The binder, a nanobody, covers a largely helical surface and an adjoining loop on an ArnR1-like winged helix-turn-helix protein from Candidatus Bathyarchaeota. All structures here are models, and the effects on binding are estimates that no experiment has tested.

Target: MTSNSIGMAKFNSHELQFALLKHEKNQIKGQRRGRLDIIAEILLFCEQQKTKTSIMYNTNLNYGQLKVHMDSLISQGLLVKKQNKYLTTDKGYRFLELFAQLNDLLDKY

Starting nanobody: QVQLVESGGGLVQPGRSLRLSCAASGYSTTFFRMAWYRQAPGKQRELVASIFSSGLTNYADSVKGRFTISRDNGKNTVYLQMNSLKPEDTAVYYCNVGPPEYWGQGTQVTVSS

Here is the predicted structure of the unmutated complex.
Amino acid sequence: MTSNSIGMAKFNSHELQFALLKHEKNQIKGQRRGRLDIIAEILLFCEQQKTKTSIMYNTNLNYGQLKVHMDSLISQGLLVKKQNKYLTTDKGYRFLELFAQLNDLLDKY
Amino acid sequence: QVQLVESGGGLVQPGRSLRLSCAASGYSTTFFRMAWYRQAPGKQRELVASIFSSGLTNYADSVKGRFTISRDNGKNTVYLQMNSLKPEDTAVYYCNVGPPEYWGQGTQVTVSS
Repeated sequence: MTSNSIGMAKFNSHELQFALLKHEKNQIKGQRRGRLDIIAEILLFCEQQKTKTSIMYNTNLNYGQLKVHMDSLISQGLLVKKQNKYLTTDKGYRFLELFAQLNDLLDKY
Repeated sequence: QVQLVESGGGLVQPGRSLRLSCAASGYSTTFFRMAWYRQAPGKQRELVASIFSSGLTNYADSVKGRFTISRDNGKNTVYLQMNSLKPEDTAVYYCNVGPPEYWGQGTQVTVSS
């Protein structure tokens, strides 16, 4: 394993650490997730096509917050709308990979 | 040309385990994302689990705690350990990798008494 063991740890350890960081941020900052964290949550959830309503519930965003992020992600090509559902693009997957690498460098466990 | 070879499917009783493998050949670099999808008869193909080269993973709610995705970047191979199998897990399981995107031909998993 590399020196950044959280990013290079086995999949179970990495998944648990990612979930704990998400939970810890919500508990400590009371829903003050960073913009990149919210984007990552949306893109990860939308690896399978999702409705706007399911995205809202999964991310705990109100309608106004969700609209701002969704419009931006579609405009930047990270997310695509197909009919009434949303799906993460290849560019979105590249974002998720880079996001994970940045978190590893920032020692976010 | 990239080829994906899936293996490990079969017929098993409920409560048993299977381990799926998918090896990618003809590609010399690590894929950013590797994933397993499944499709049951009459249903849409759905994401089961994904894993990024960084180790980041994602799971469908229906399989969390029972299935585990892993990868060997040196072999360009992705695995799915499926524990506590249920009849509802019966489907053709497809390997998906990329970018660039490639799909396997699928392997049947049948969970039946």

Numbering runs sequentially along each chain, with no antibody scheme. On the target, one helical stretch presents Asp90, Tyr93, Arg94, Leu96, Glu97 and Ala100, while Leu44 and the loop residues Glu47 and Gln48 complete the main patch. Each candidate is compared with the parent, the best design so far, which carries on unless replaced.

## Candidate 1

F52I, Y59S and P99S replace CDR2's Phe52 (against target Tyr93, Leu96 and Glu97), Tyr59 (against target Glu15) and CDR3's Pro99 (against target Asp90). Predicted target engagement is sharply reduced. No reliable pose emerges, and the loss cannot be pinned on any one substitution.

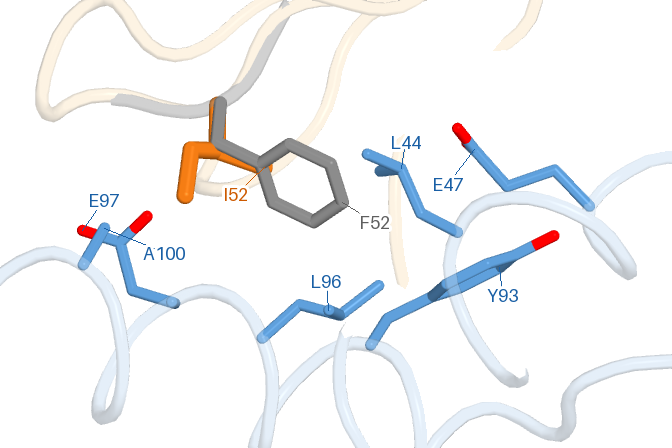
F52I overlaid on the parent's pose near target Tyr93, Leu96 and Glu97, with the old side chain gray, the new orange and target residues blue. Only one of the repeated predictions is pictured each time, with dashes for its possible hydrogen bonds; the description keeps to bonds found in a majority of the models.

## Candidate 2

G55R in CDR2 and G98R in CDR3 replace glycines with no steady target contact. The variant is predicted to enhance affinity and becomes the parent. In a shifted pose, Arg98 forms a salt bridge with target Asp90 and lies against Tyr93, while Arg55 finds no partner. Arg98 is the likelier contributor, though neither is tested alone.

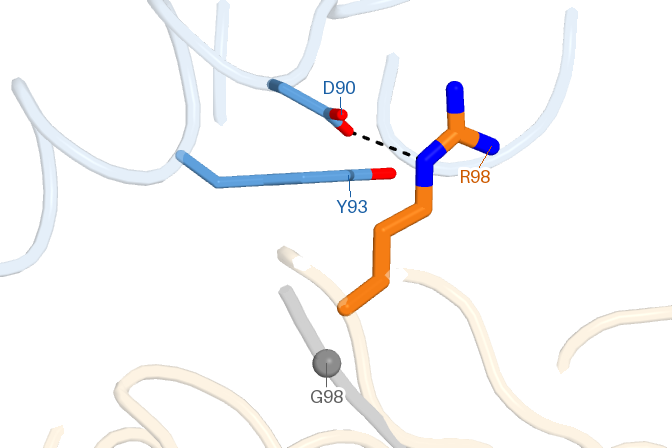
G98R with target Asp90 and Tyr93.

## Candidate 3

R33Q replaces CDR1's Arg33, which pairs with target Glu47 and rests on Tyr93. F52V shrinks the ring touching target Glu47, Tyr93, Leu96 and Glu97, and S53R replaces a serine hydrogen-bonded to Glu97. The complex is expected to form far less readily. The model cannot place the binder confidently, perhaps because several anchors change together.

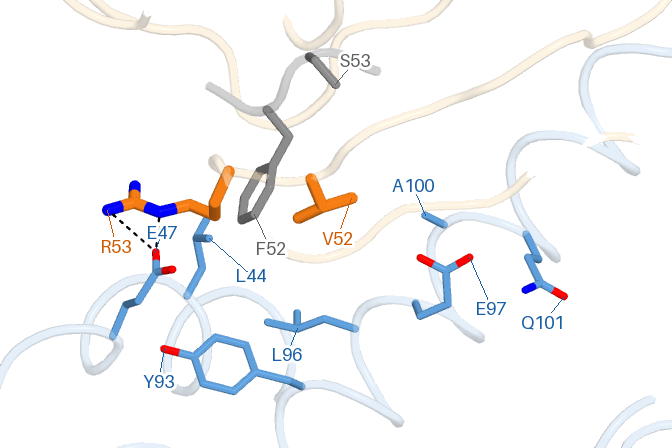
F52V and S53R near target Tyr93, Leu96 and Glu97, on the parent's pose.

## Candidate 4

R98V replaces the arginine that meets target Asp90 and Tyr93. Predicted engagement is comparable, and the parent stays. Valine touches both residues in a shifted pose but makes no salt bridge, suggesting that filling this space may matter more than charge.

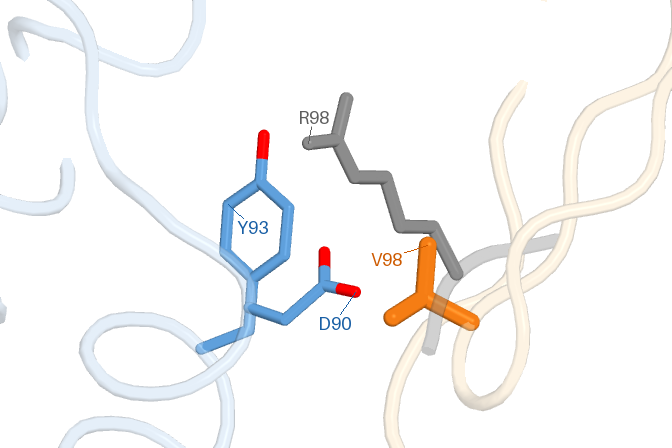
R98V with target Asp90 and Tyr93.

## Candidate 5

S50H replaces a CDR2 serine that hydrogen-bonds to target Glu47. The variant is predicted to lower affinity. The binder adopts a different pose, with His50 against target Phe45 and the hydrogen bond gone. A ring is probably too bulky for the serine's place.

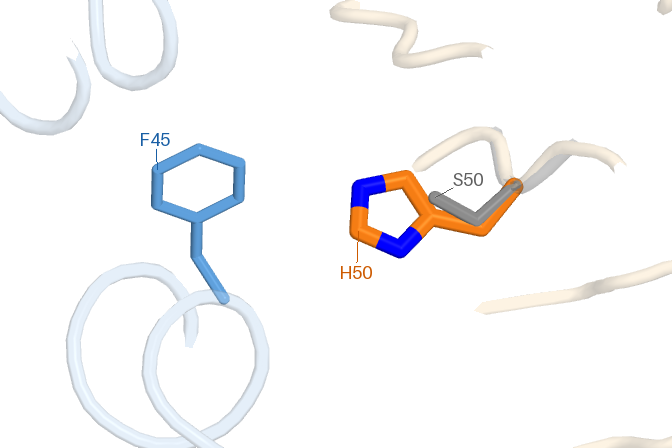
S50H with target Phe45, the parent overlaid on the new pose.

## Candidate 6

S50A removes the hydroxyl bonded to target Glu47, and F52K replaces the ring over target Tyr93 and Leu96. The modeled complex forms much less readily, with no dependable pose. Losing a hydrogen bond and putting charge on a hydrophobic patch could both contribute.

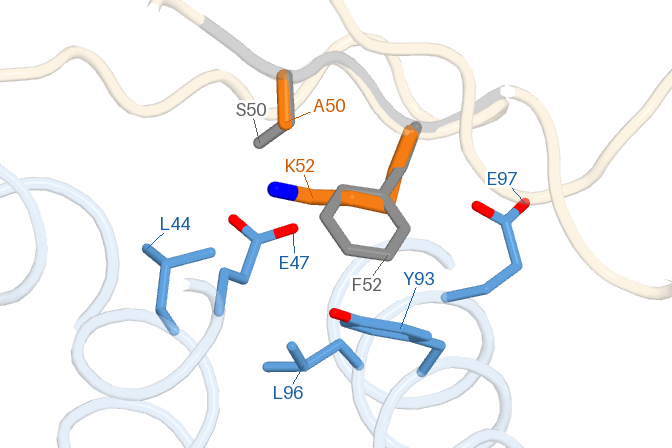
S50A and F52K near target Glu47, Tyr93 and Leu96, on the parent's pose.

## Candidate 7

P99Y replaces the proline now resting on target Asp90 and Tyr93. Predicted engagement falls. Tyr99 makes no lasting contact despite its size, so proline's compact ring and backbone constraint probably position CDR3 better.

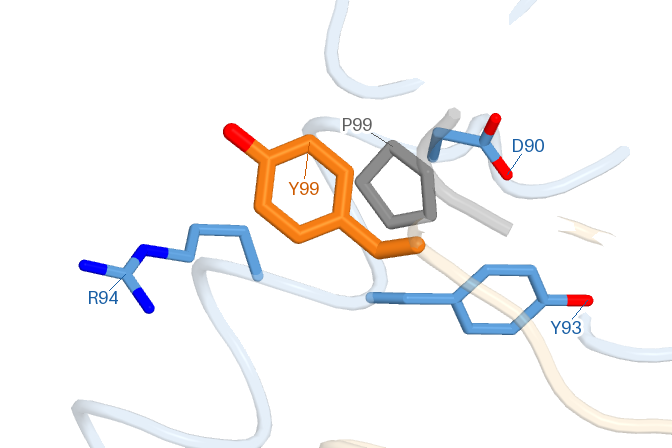
P99Y with target Asp90, Tyr93 and Arg94.

## Candidate 8

R33K changes the cation paired with target Glu47, and L56Y enlarges a CDR2 residue touching target Leu44 and Ala100. The prediction is affinity-lowering. Lys33 keeps the salt bridge, while Tyr56 reaches target His14, Glu15 and Leu44. The pose shifts, and framework Leu47 loses its backbone hydrogen bond to target Gln48. The new contacts apparently do not repay the displacement.

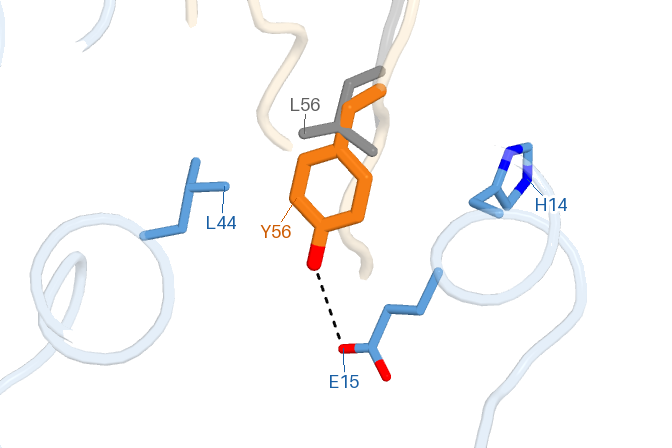
L56Y with target His14, Glu15 and Leu44, the parent overlaid on the new pose.

## Candidate 9

S50I and F52W enlarge the serine bonded to target Glu47 and the ring over target Tyr93 and Leu96. The complex is predicted to form far less readily. No convincing arrangement is found, possibly because two larger neighbors crowd the interface.

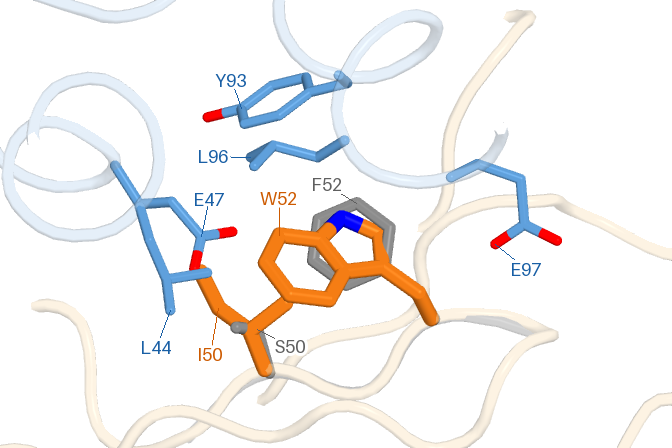
S50I and F52W near target Glu47, Tyr93 and Leu96, on the parent's pose.

## Candidate 10

F52N alone replaces the ring touching target Glu47, Tyr93, Leu96 and Glu97. Computed engagement is reduced. Asn52 hydrogen-bonds to the backbone of target Leu96 and still touches Glu97, but the pose shifts and other contacts drop away. One polar bond seems a poor exchange for broad aromatic packing.

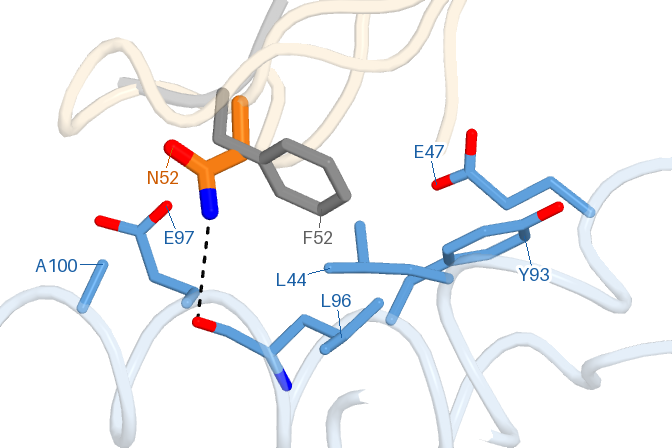
F52N with target Tyr93, Leu96 and Glu97.

## Candidate 11

R33L replaces the arginine paired with target Glu47, and S54N replaces a CDR2 serine that bonds to target Glu97 and touches Ala100. The variant is predicted to lower affinity greatly. Its pose is unresolved; leucine cannot form the salt bridge, but asparagine may share the blame.

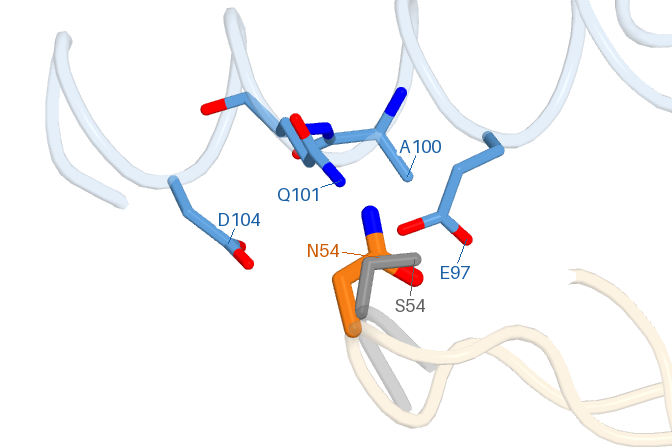
S54N near target Glu97 and Ala100, on the parent's pose.

## Candidate 12

F32L and R33L alter adjacent CDR1 residues, the first lying against target Arg94 and Glu97, the second against Glu47 and Tyr93. The complex is expected to form much less readily, and the binder has no clear placement. The recurrence of R33L casts suspicion on it without clearing F32L.

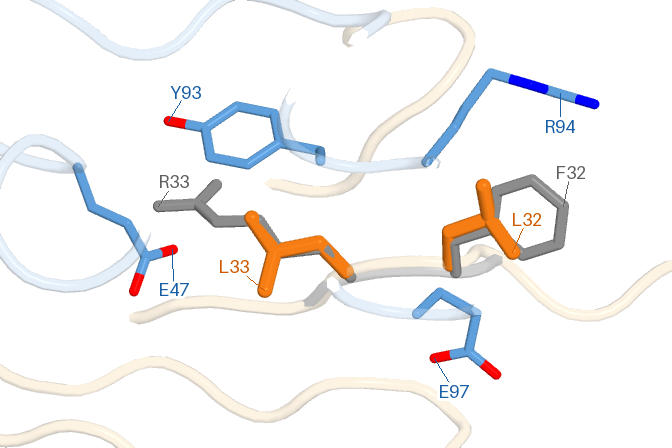
F32L and R33L near target Glu47, Tyr93, Arg94 and Glu97, on the parent's pose.

## Candidate 13

T29G in CDR1, R55G in CDR2 and E101D in CDR3 change residues with no steady target contact. Predicted engagement improves, making this the parent. Gly29 touches nothing, Gly55 grazes target His14, and Asp101 sits near the like-charged target Asp90, none of which explains the gain. The pose shifts: Arg33 gains a hydrogen bond to target Tyr93, and Phe32 reaches target Leu96 and Ala100, while Phe52 leaves Tyr93 and Leu96.

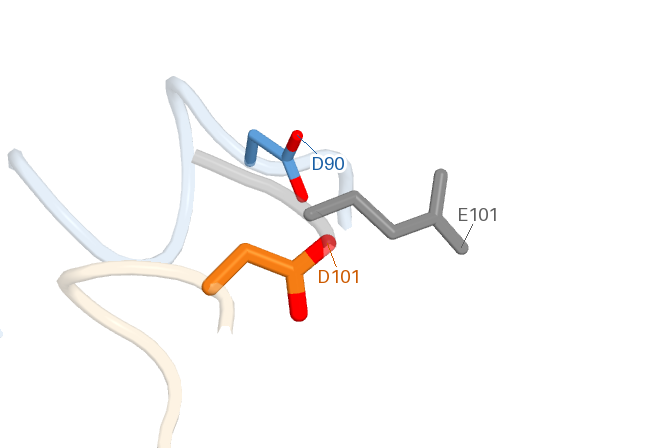
E101D with target Asp90.

## Candidate 14

F31I changes a CDR1 residue without steady contacts, F32I replaces the ring on target Leu96, Glu97 and Ala100, and D101E lengthens the acid near target Asp90. The variant is predicted to preserve affinity, and the parent stays. Ile31 and Glu101 hold no contacts, Ile32 touches only target Glu97, and Phe52 returns to target Tyr93 and Leu96. Gains and losses may cancel.

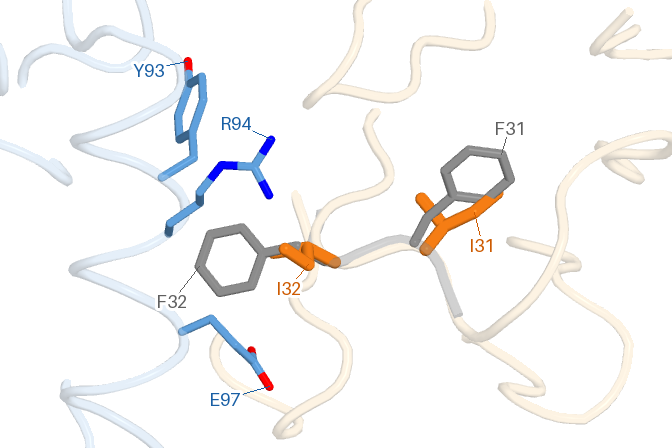
F31I and F32I near target Tyr93, Arg94 and Glu97, the parent overlaid on the new pose.

## Candidate 15

R33T alone replaces the arginine bonded to target Glu47 and Tyr93. The modeled complex forms far less readily, with no trustworthy pose. Short, neutral threonine cannot reproduce the salt bridge, which suggests a need for both reach and positive charge.

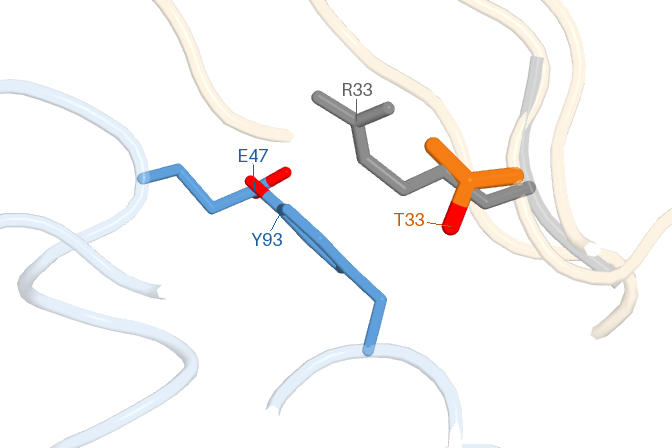
R33T near target Glu47 and Tyr93, on the parent's pose.

## Candidate 16

F32N replaces the ring against target Leu96, Glu97 and Ala100. Predicted engagement drops. The binder sits differently, with Asn32 touching only target Glu97. A small polar amide probably offers too little nonpolar surface here.

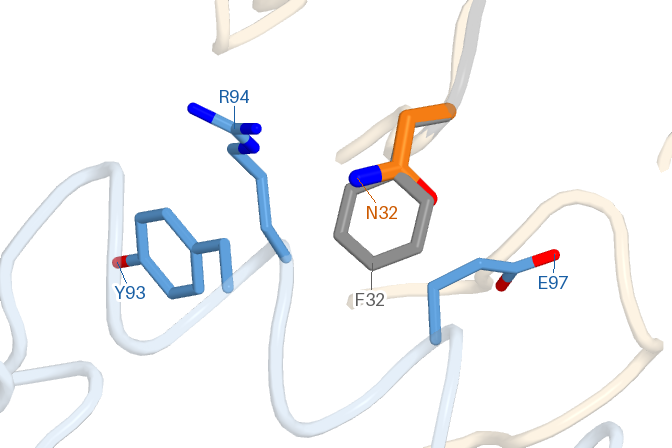
F32N near target Tyr93, Arg94 and Glu97, the parent overlaid on the new pose.

## Candidate 17

S50W replaces the serine bonded to target Glu47, and R98S replaces the arginine on target Asp90 and Tyr93. The prediction is strongly affinity-lowering, and no pose is well supported. Given the histidine result, bulk at binder position 50 is suspect, though Ser98 may also cost packing.

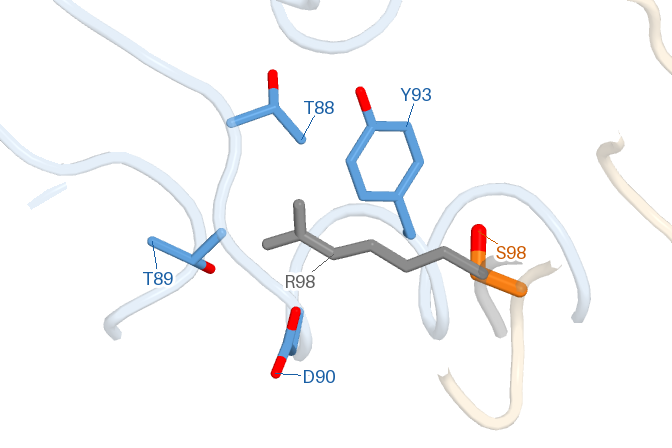
R98S near target Asp90 and Tyr93, on the parent's pose.

## Candidate 18

F32I alone replaces the ring on target Leu96, Glu97 and Ala100. The complex is predicted to form more readily, and this becomes the parent. Ile32 lies against target Arg94 and Glu97. As the pose shifts, Phe52 regains target Tyr93, Leu96 and Glu97, although Arg33 loses its hydrogen bond to Tyr93. A smaller hydrophobe may leave Phe52 room to settle. In candidate 14, F31I, D101E or both apparently offset this benefit.

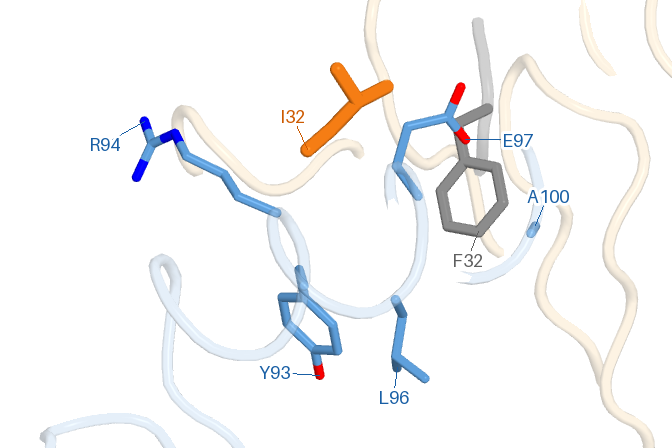
F32I with target Tyr93, Arg94, Leu96 and Glu97.

## The resulting design

Candidate 18 is the best overall, carrying T29G, F32I, G98R and E101D, with position 55 back to glycine. Its modeled interface is confident, and its predicted binding is far better than the starting nanobody's.

Final nanobody: QVQLVESGGGLVQPGRSLRLSCAASGYSGTFIRMAWYRQAPGKQRELVASIFSSGLTNYADSVKGRFTISRDNGKNTVYLQMNSLKPEDTAVYYCNVRPPDYWGQGTQVTVSS

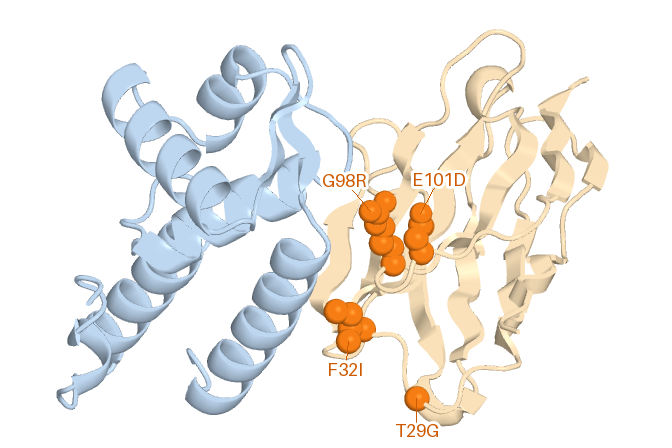
The final complex, with the target pale blue, the binder pale orange and side chains that differ from the start as orange spheres.

The predictions favor a binder that surrounds the target's acids with suitable partners. Target Glu47 takes a salt bridge from Arg33 and hydrogen bonds from Ser50 and Asn58, while target Glu97 takes hydrogen bonds from Ser53 and Ser54. Framework Leu47 holds the target loop at Glu47 and Gln48.

For packing, they favor Phe52 over target Tyr93 and Leu96, Leu56 against target Leu44 and Ala100, and a branched hydrophobe, Ile32, beside target Arg94 and Glu97. Near target Asp90 and Tyr93, Pro99 is preferred to tyrosine, while position 98 accepts arginine or valine about equally.

They argue against removing the positive charge at binder position 33, adding bulk at 50, or putting a small polar residue at 32 or 52. The evidence is firmest for R33T, S50H, F32N and F52N, each tested alone.